# Mutations in a minibinder against a Lentilactobacillus ArsC family regulator

The binder covered a surface of short helices and connecting loops on an ArsC family transcriptional regulator from Lentilactobacillus, where a hydrophobic patch lay among charged side chains and exposed backbone. All structures and outcomes here were computed, so the effects on binding, however reasonable, are unmeasured predictions.

Target sequence: MINLLVAPSSTSSRKARQWLTEHDLTFRERDIYRRPLRPGEIKQILRLSENGCEDIVATRSNAYKQNKDRLDSLPLSQFIEVLAKHPEMLKRPIIFNDEKLLVGFNDEEIRNFLPRSLRKHNLEILLKKVAN

Starting binder, 92 residues: SKKKKDDDEDEDEDEDDEDDEDDEGLSIEERLARVARLAGRGNAKKYMRHANAVADDYSDPAIREFILALAALLPDVPVRRYNKFVRAVRAR

The two are predicted to dock like this:
């Protein structure tokens, strides 16, 4: 299931919605100001990141820049609570499923959400045993 | 190439870390089970040491995804250390 996280007045969010609709992809859209992300949902997104929190945080925002040293020093669990309470600190849109994360609209990278087969390593069997 | 790390400059002054050096003789399954145990106990410092060692020794993307899924559950690691760890795992 593709999840599309949006904020009001986001041109990139509108482009992402249009692209997914035009390609007949099923997705769930969520306005993160009306329904803020729960901490568990933020953890789910972070596991898909390439650079950790920096991938999903609006690091050029004044809120982040004014508090960068303090925020980067917080325990991860506390920082996740901050993001849950302050959706303005998140980049938008955020597009993800169980395997892939795209932050912002990119018309080349969003193609990664088209149906494709991926090989699975037998390590997946081990992961099921540990996750049980 | 990465060198062996310093022993002990943190707040823990216990005598022996049974898992300080290497994993010679351990299967990948045993090493991943230890990593999962350390993450479940919230031992971020030992978790990252052993997770980095596994990521160095195995280039399988599924192993990297397993490590990163567990890292997001560590409650008390500072954000900048989490970010650095994610980048390091992904760079392998």
């Amino acid at each position: 299931m593709i999840n599309l996280l949006v904020a009001p007045s986001s041109t990139s969010s509108r482009k992402a919605r249009q692209w997914l609709t035009e390609h007949d992809l099923t997705f769930r859209e969520r306005d993160i100001y009306r329904r803020p992300l729960r901490p568990g949902e933020i953890k789910q997104i972070l596991r898909l990141s390439e650079n950790g929190c920096e991938d999903i945080v609006a690091t050029r925002s004044n809120a982040y820049k004014q508090n960068k040293d303090r925020l980067d020093s917080l325990p991860l669990s506390q920082f996740i609570e901050v993001l849950a309470k302050h959706p303005e600190m998140l980049k938008r849109p955020i597009i993800f499923n169980d395997e892939k994360l795209l932050v912002g609209f990119n018309d080349e990278e969003i193609r990664n959400f088209l149906p494709r087969s991926l090989r699975k390593h037998n390590l997946e069997i081990l992961l099921k045993k540990v996750a049980n | 190439s990465k060198k062996k790390k310093d022993d002990d400059e943190d707040e823990d002054e216990d005598e022996d870390d049974e898992d300080d050096e290497d994993d010679e003789g351990l299967s990948i399954e045993e090493r991943l089970a230890r990593v999962a145990r350390l993450a479940g106990r919230g031992n971020a410092k030992k978790y990252m040491r052993h997770a980095n060692a596994v990521a160095d020794d195995y280039s399988d993307p599924a192993i990297r995804e397993f490590i990163l899924a567990l890292a997001a559950l560590l409650p008390d690691v500072p954000v900048r250390r989490y970010n650095k760890f994610v980048r390091a795992v992904r760079a392998r």

Binder loop residues P75 and V77 formed backbone hydrogen bonds with target S77 and L76. The binder's fourth helix followed, laying V79 and Y82 against target C53 and L76, and N83, V86, R87 and R90 along the target stretch from R47 to E54. Each candidate was made from, and compared with, the best design so far.

## A69D+R90M

Binder A69, in the third helix, rested against target R47. R90, in the fourth, hydrogen-bonded to the backbone of target R47, L48 and S49 and touched E50. The calculation strongly disfavored the pair.

D69 gained a salt bridge with target R47, while M90 kept only the E50 contact. Methionine cannot donate side-chain hydrogen bonds, which probably mattered, although a cost from the aspartate could not be excluded.

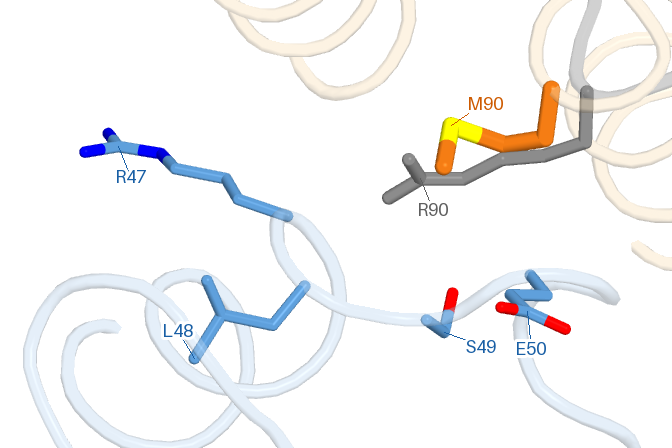
R90M beside target R47, L48, S49 and E50, with the old side chain gray, the new one orange and target residues blue. Each close-up shows one of several predicted models, with close polar atoms joined by dashes; some don't hold up in repeat predictions, and the text doesn't count them.

## A62V+N83A

Binder A62, in the third helix, had no stable target contact, whereas N83 lay against target G52 and hydrogen-bonded to the C53 backbone. This candidate was heavily disfavored.

It could not be placed reliably on the target. Losing the asparagine amide was a plausible cause, but the branched valine might also have disturbed its helix.

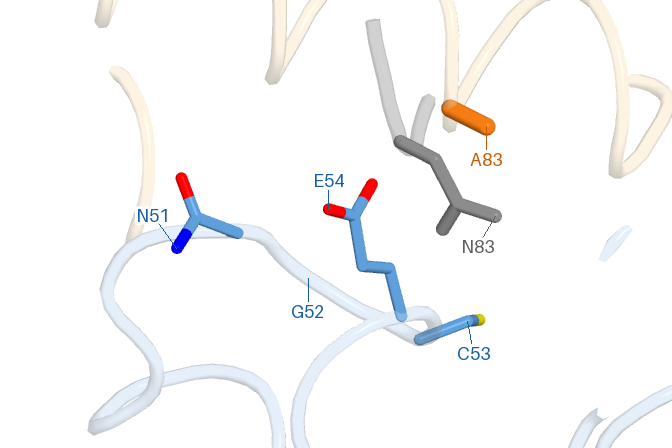
N83A with target N51, G52, C53 and E54.

## D23G+P78K

Binder D23 lay in an acidic loop without lasting target contact. P78, just before the fourth helix, grazed target D72 through P75. The calculation favored this candidate, and both mutations were carried forward.

K78 settled against target S73, binder Y82 gained a hydrogen bond to the target L46 backbone, and G23 remained unengaged. Replacing the rigid proline may have let the helix seat better, though neither mutation was tested alone.

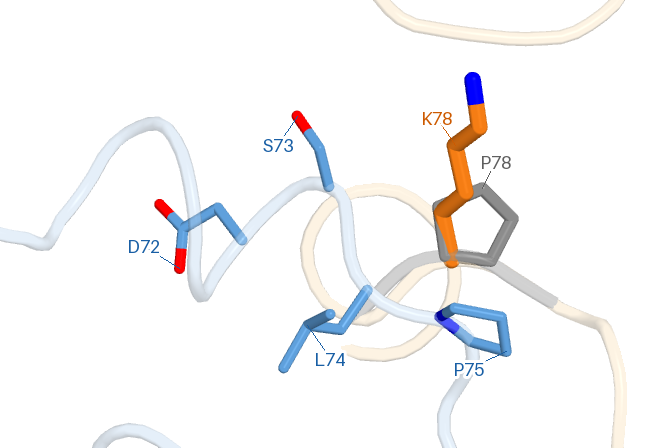
P78K with target D72, S73, L74 and P75.

## L74V+R80Q

Binder loop residue L74 brushed target L76. R80, early in the fourth helix, leaned on target D72 and shared a backbone hydrogen bond with it. The combination was disfavored.

V74 had no stable contact, and Q80 kept only the backbone bond. Binder K78 picked up target L74, but hydrogen bonds from binder P75, V79 and R90 to target S77, D72 and L48, respectively, were lost. This suggested a shift across the interface.

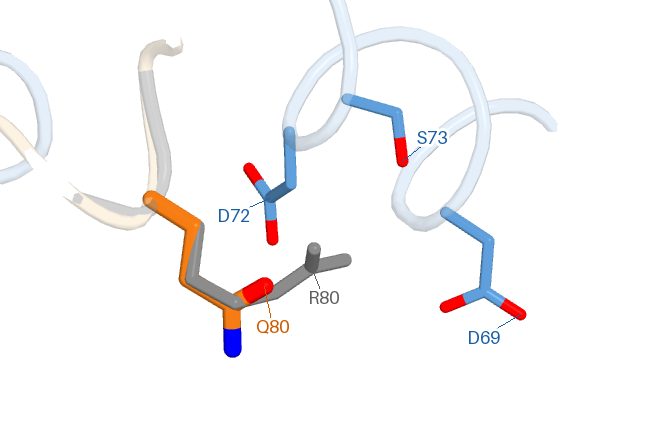
R80Q with target D69, D72 and S73.

## L73Q

Binder L73, at the end of the third helix, made only glancing contact with target K43. Glutamine was favored by the calculation and joined D23G+P78K in the best design so far.

Q73 touched K43 just as lightly, so the contacts did not explain the gain. A polar amide may have suited this rim position beside a lysine better than leucine did.

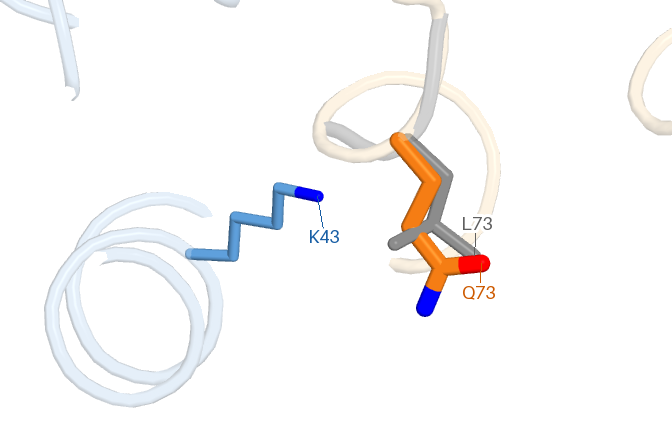
L73Q beside target K43.

## V79F

Binder V79 nestled among target C53, D72, L76 and F79, with a backbone hydrogen bond to target L74. The calculation disfavored phenylalanine by a wide margin.

No dependable binding arrangement emerged. The ring was probably too large for a hollow that accommodated valine, despite being hydrophobic.

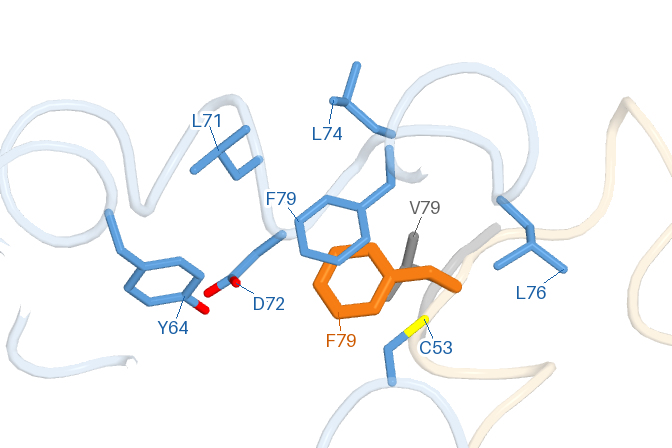
V79F among target C53, D72, L76, F79 and their neighbors.

## L68F+Y82G

Binder L68, in the third helix, skimmed target R47. Y82 covered target G52, C53 and L76 and hydrogen-bonded to the L46 backbone. Together the mutations were strongly disfavored.

The binder's position became uncertain. Glycine removed the ring and its hydroxyl and probably weakened the helix, though L68F could also have contributed.

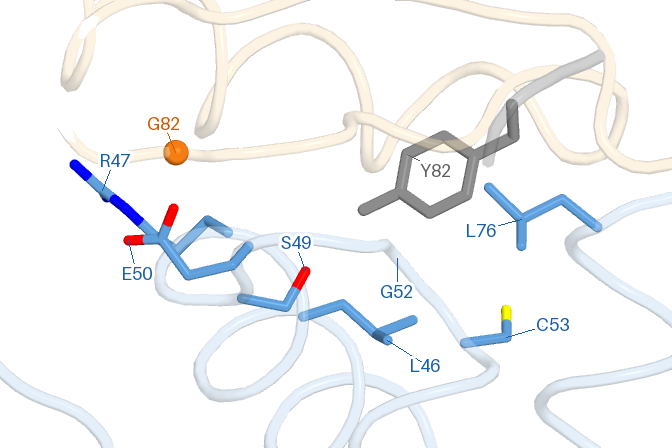
Y82G laid onto the earlier design's pose, near target L46, G52, C53 and L76.

## E65A+A71L

In the binder's third helix, E65 lightly touched target R47 and A71 just reached target L76. The calculation came out heavily against this candidate.

Neither new residue held a target contact. Binder A69 and V77 lost their packing against target R47 and L76, respectively, and Y82 lost its bond to target L46. The larger leucine may have displaced the helix, or removing a negative charge near R47 may have hurt.

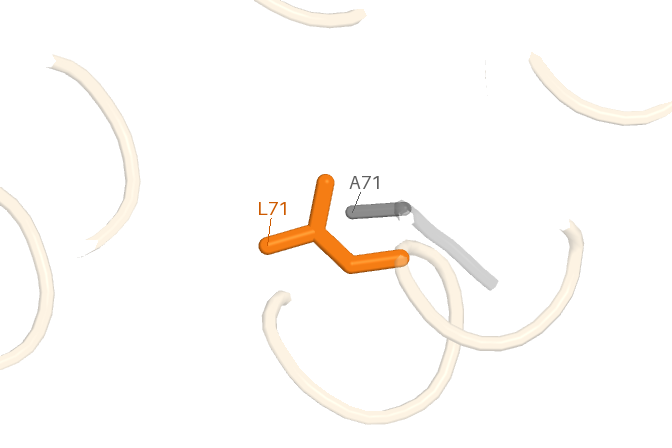
A71L, with no target residue close enough to be drawn.

## V79D+V86W

Binder V79 occupied the hollow by target C53, L76 and F79, while V86 lay over the target loop at E50, N51 and G52. This pair was sharply disfavored.

The model offered no trustworthy placement. Burying a carboxylate among hydrophobic groups and crowding a loop with tryptophan were both plausible penalties.

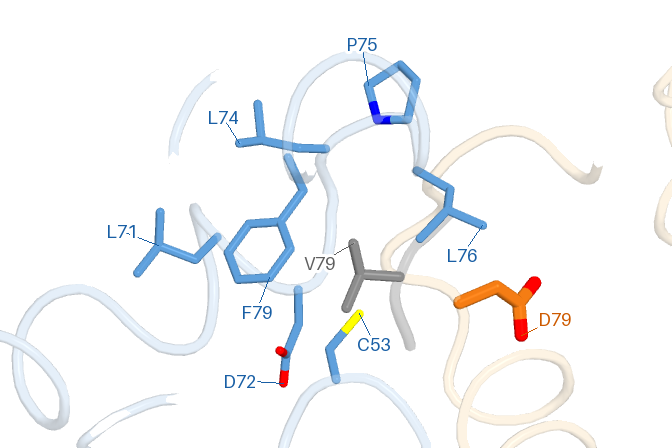
V79D laid onto the earlier design's pose, among target C53, D72, L76 and F79.

## R87Y

Binder R87 rested on target N51 and formed a salt bridge with E54. Tyrosine was strongly disfavored by the calculation.

The complex was too uncertain for contacts to be assigned. As a single mutation, it suggested that a flexible, positive side chain near target E54 mattered.

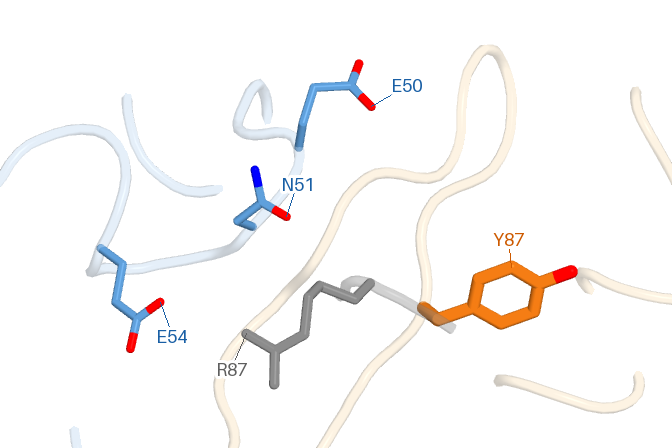
R87Y laid onto the earlier design's pose, beside target E50, N51 and E54.

## A69S+K78P

Binder A69 contacted target R47, and K78, here returned to proline, contacted target S73. The calculation disfavored the change.

Both new residues kept those partners, leaving no explanation in the contacts. The result was consistent with a preference for lysine over proline at 78, but serine's weaker helix propensity could also have counted.

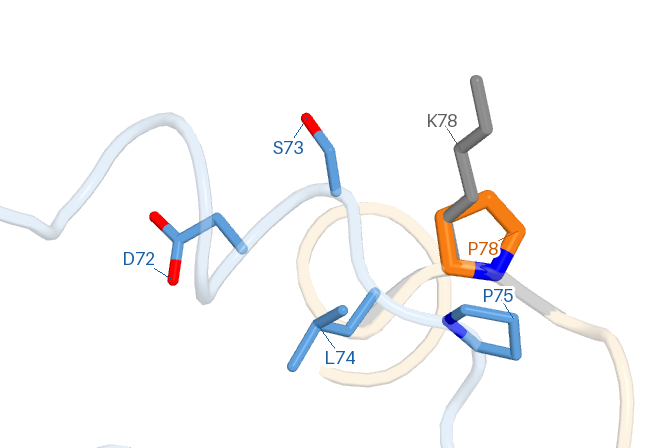
K78P with target D72, S73, L74 and P75.

## N83T+R90N

Binder N83 and R90 both hydrogen-bonded to target backbone, at C53 and at R47 through S49. Their replacement was greatly disfavored.

T83 touched target E54 and lacked the C53 bond. N90 bonded to the backbone of target S49 and E50, and binder Y82 lost its bond to target L46. Polarity alone seemed insufficient without the original reach and geometry.

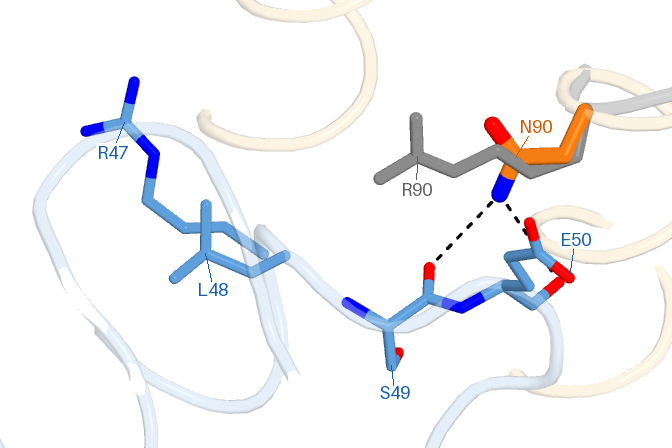
R90N with target R47, L48, S49 and E50.

## A36R

Binder A36, in the first helix, had no persistent target contact. The calculation was essentially indifferent to arginine, and the mutation was not kept.

R36 also stayed off the target, presumably at a position with room for a long side chain.

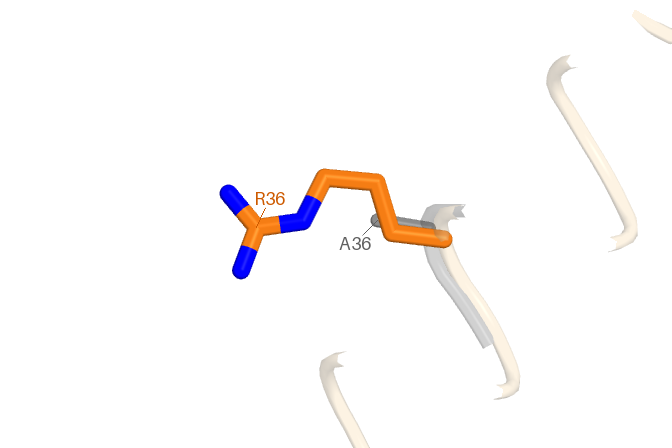
A36R, with no target residue near enough to show.

## A53G

Binder A53 sat in the second helix, likewise without a stable target contact. Glycine was heavily disfavored.

G53 made no contact either. Binder R80 gained a hydrogen bond to target S73, but P75 lost its backbone pairing with target S77, and V86 left target E50. Glycine may have loosened a helix that supported the binding surface.

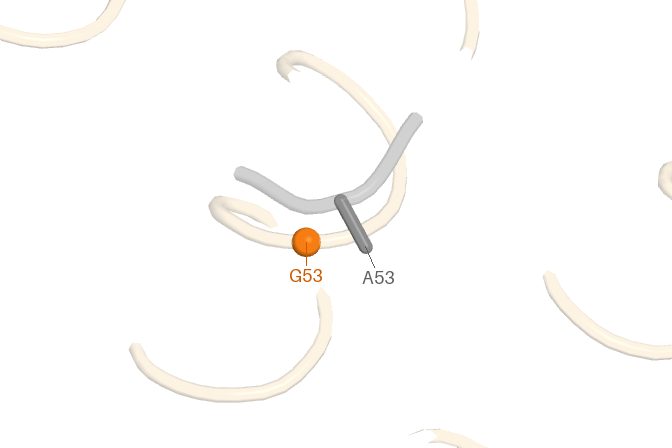
A53G, with no target residue within drawing range.

## L68F

Binder L68, which grazed target R47, was now mutated alone. The calculation strongly disfavored this candidate.

F68 pressed against R47 and binder K78 reached target L74, but P75 lost its backbone pairing with target S77 and Y82 left target C53. The extra bulk at the rim apparently unseated more central contacts. The earlier L68F+Y82G result therefore could not be assigned to Y82G alone.

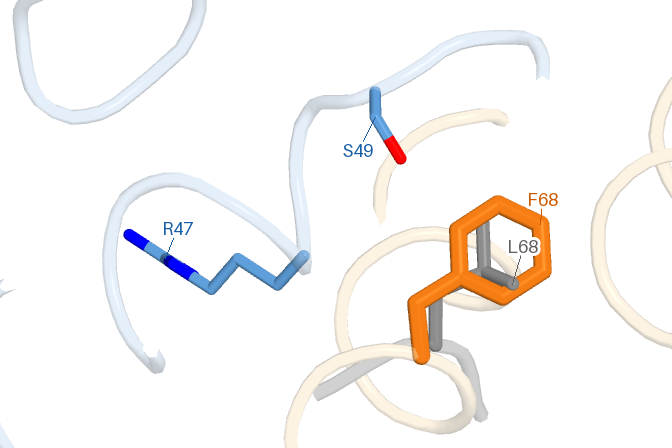
L68F beside target R47 and S49.

## L74I+V79Y

Binder L74 skirted target L76, and V79 filled the adjacent hollow. The pair was disfavored by a large margin.

I74 remained marginal. Y79 kept valine's partners, added target L71 and hydrogen-bonded to target Y64 and D72, while binder N83 gained packing against target C53. However, binder K78 left target S73 and R80 lost its backbone bond to target D72. As with phenylalanine, an aromatic ring may have strained the fit, although the isoleucine's share was unknown.

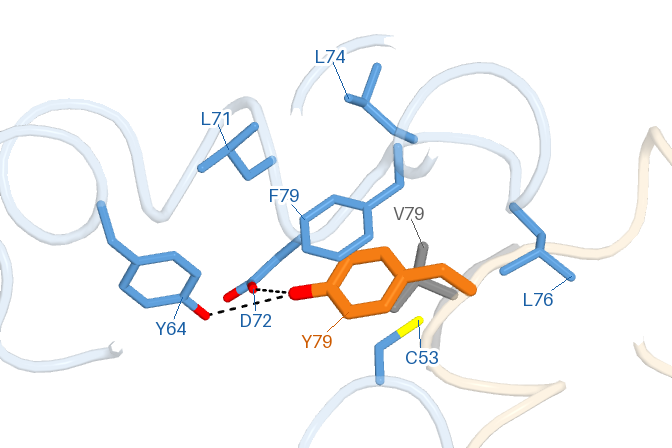
V79Y among target C53, Y64, L71, D72, L76 and F79.

## L74F+R80Q

Binder L74 lay at the edge of target L76, while R80 met target D72 through packing and a backbone bond. The calculation sharply disfavored these mutations.

F74 and Q80 preserved those contacts, which left the result unexplained. Both candidates containing R80Q also changed L74, so the two positions could not be separated.

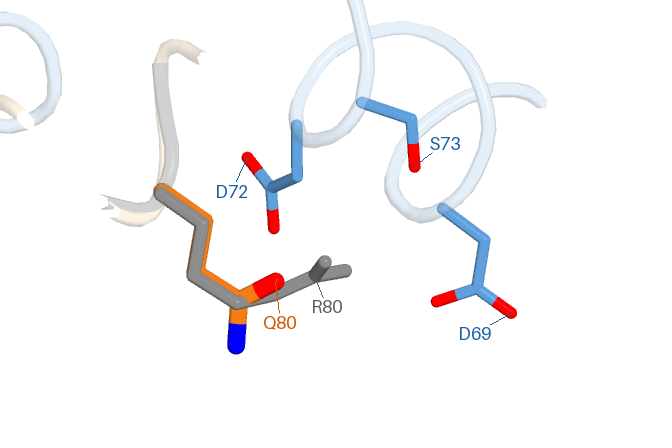
R80Q beside target D69, D72 and S73.

## V79P

Binder V79 began the fourth helix, touching target C53, D72, L76 and F79 and bonding to the L74 backbone. Proline was disfavored.

P79 retained only target F79. Binder R80 lost both interactions with target D72, although N83 gained packing against target C53. Proline lacks a backbone NH, which probably explained the missing L74 bond, and it seemed to fill the hollow less well.

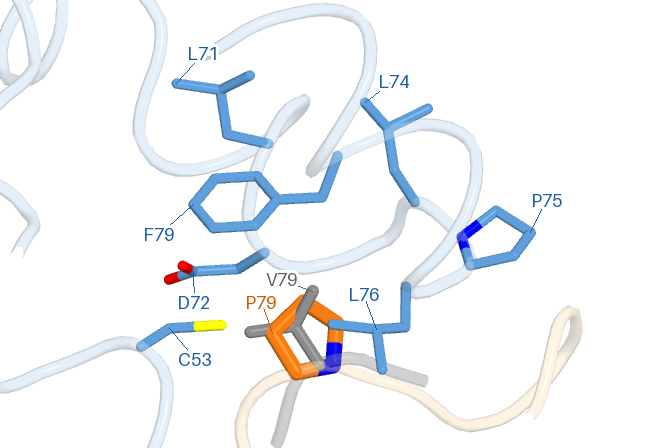
V79P among target C53, D72, L74, L76 and F79.

## D23G+L73Q+P78K

The best design overall carried these three mutations. The calculation favored it strongly over the start, and its interface was predicted with confidence.

Final sequence: SKKKKDDDEDEDEDEDDEDDEDGEGLSIEERLARVARLAGRGNAKKYMRHANAVADDYSDPAIREFILALAAQLPDVKVRRYNKFVRAVRAR

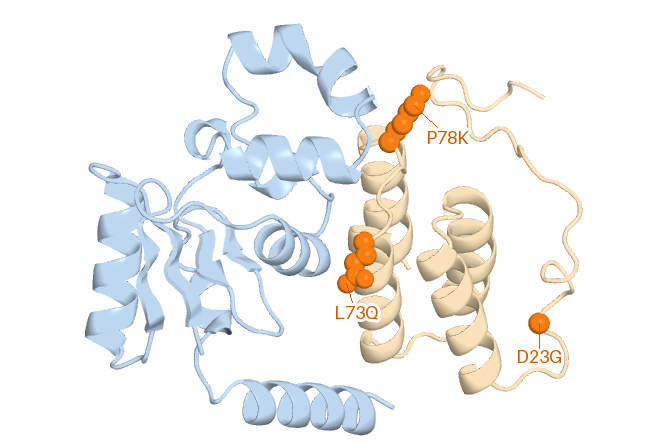
The whole final complex, with the target pale blue, the binder pale orange and the side chains that differ from the start as orange spheres.

## What the predictions favor on this target

The binder's fourth helix and preceding loop carried the modelled interface. The predictions favored a compact hydrophobic residue with a free backbone NH at binder position 79, where valine outperformed phenylalanine and proline, as well as aspartate and tyrosine in paired mutations. They also favored arginine at 87, opposite target E54. Paired mutations gave less direct support for keeping the binder's aromatic Y82, small V86, and N83 and R90, whose side chains reached target backbone.

At the binder's rim, the predictions favored polar Q73 and probably K78, with P75 and V77 still paired to target backbone. They argued against aromatic bulk at 68 or 79, removing the charge at 87, and glycine at 53 in the second helix. Added contacts did not improve predicted binding when they came at the expense of the existing backbone hydrogen bonds.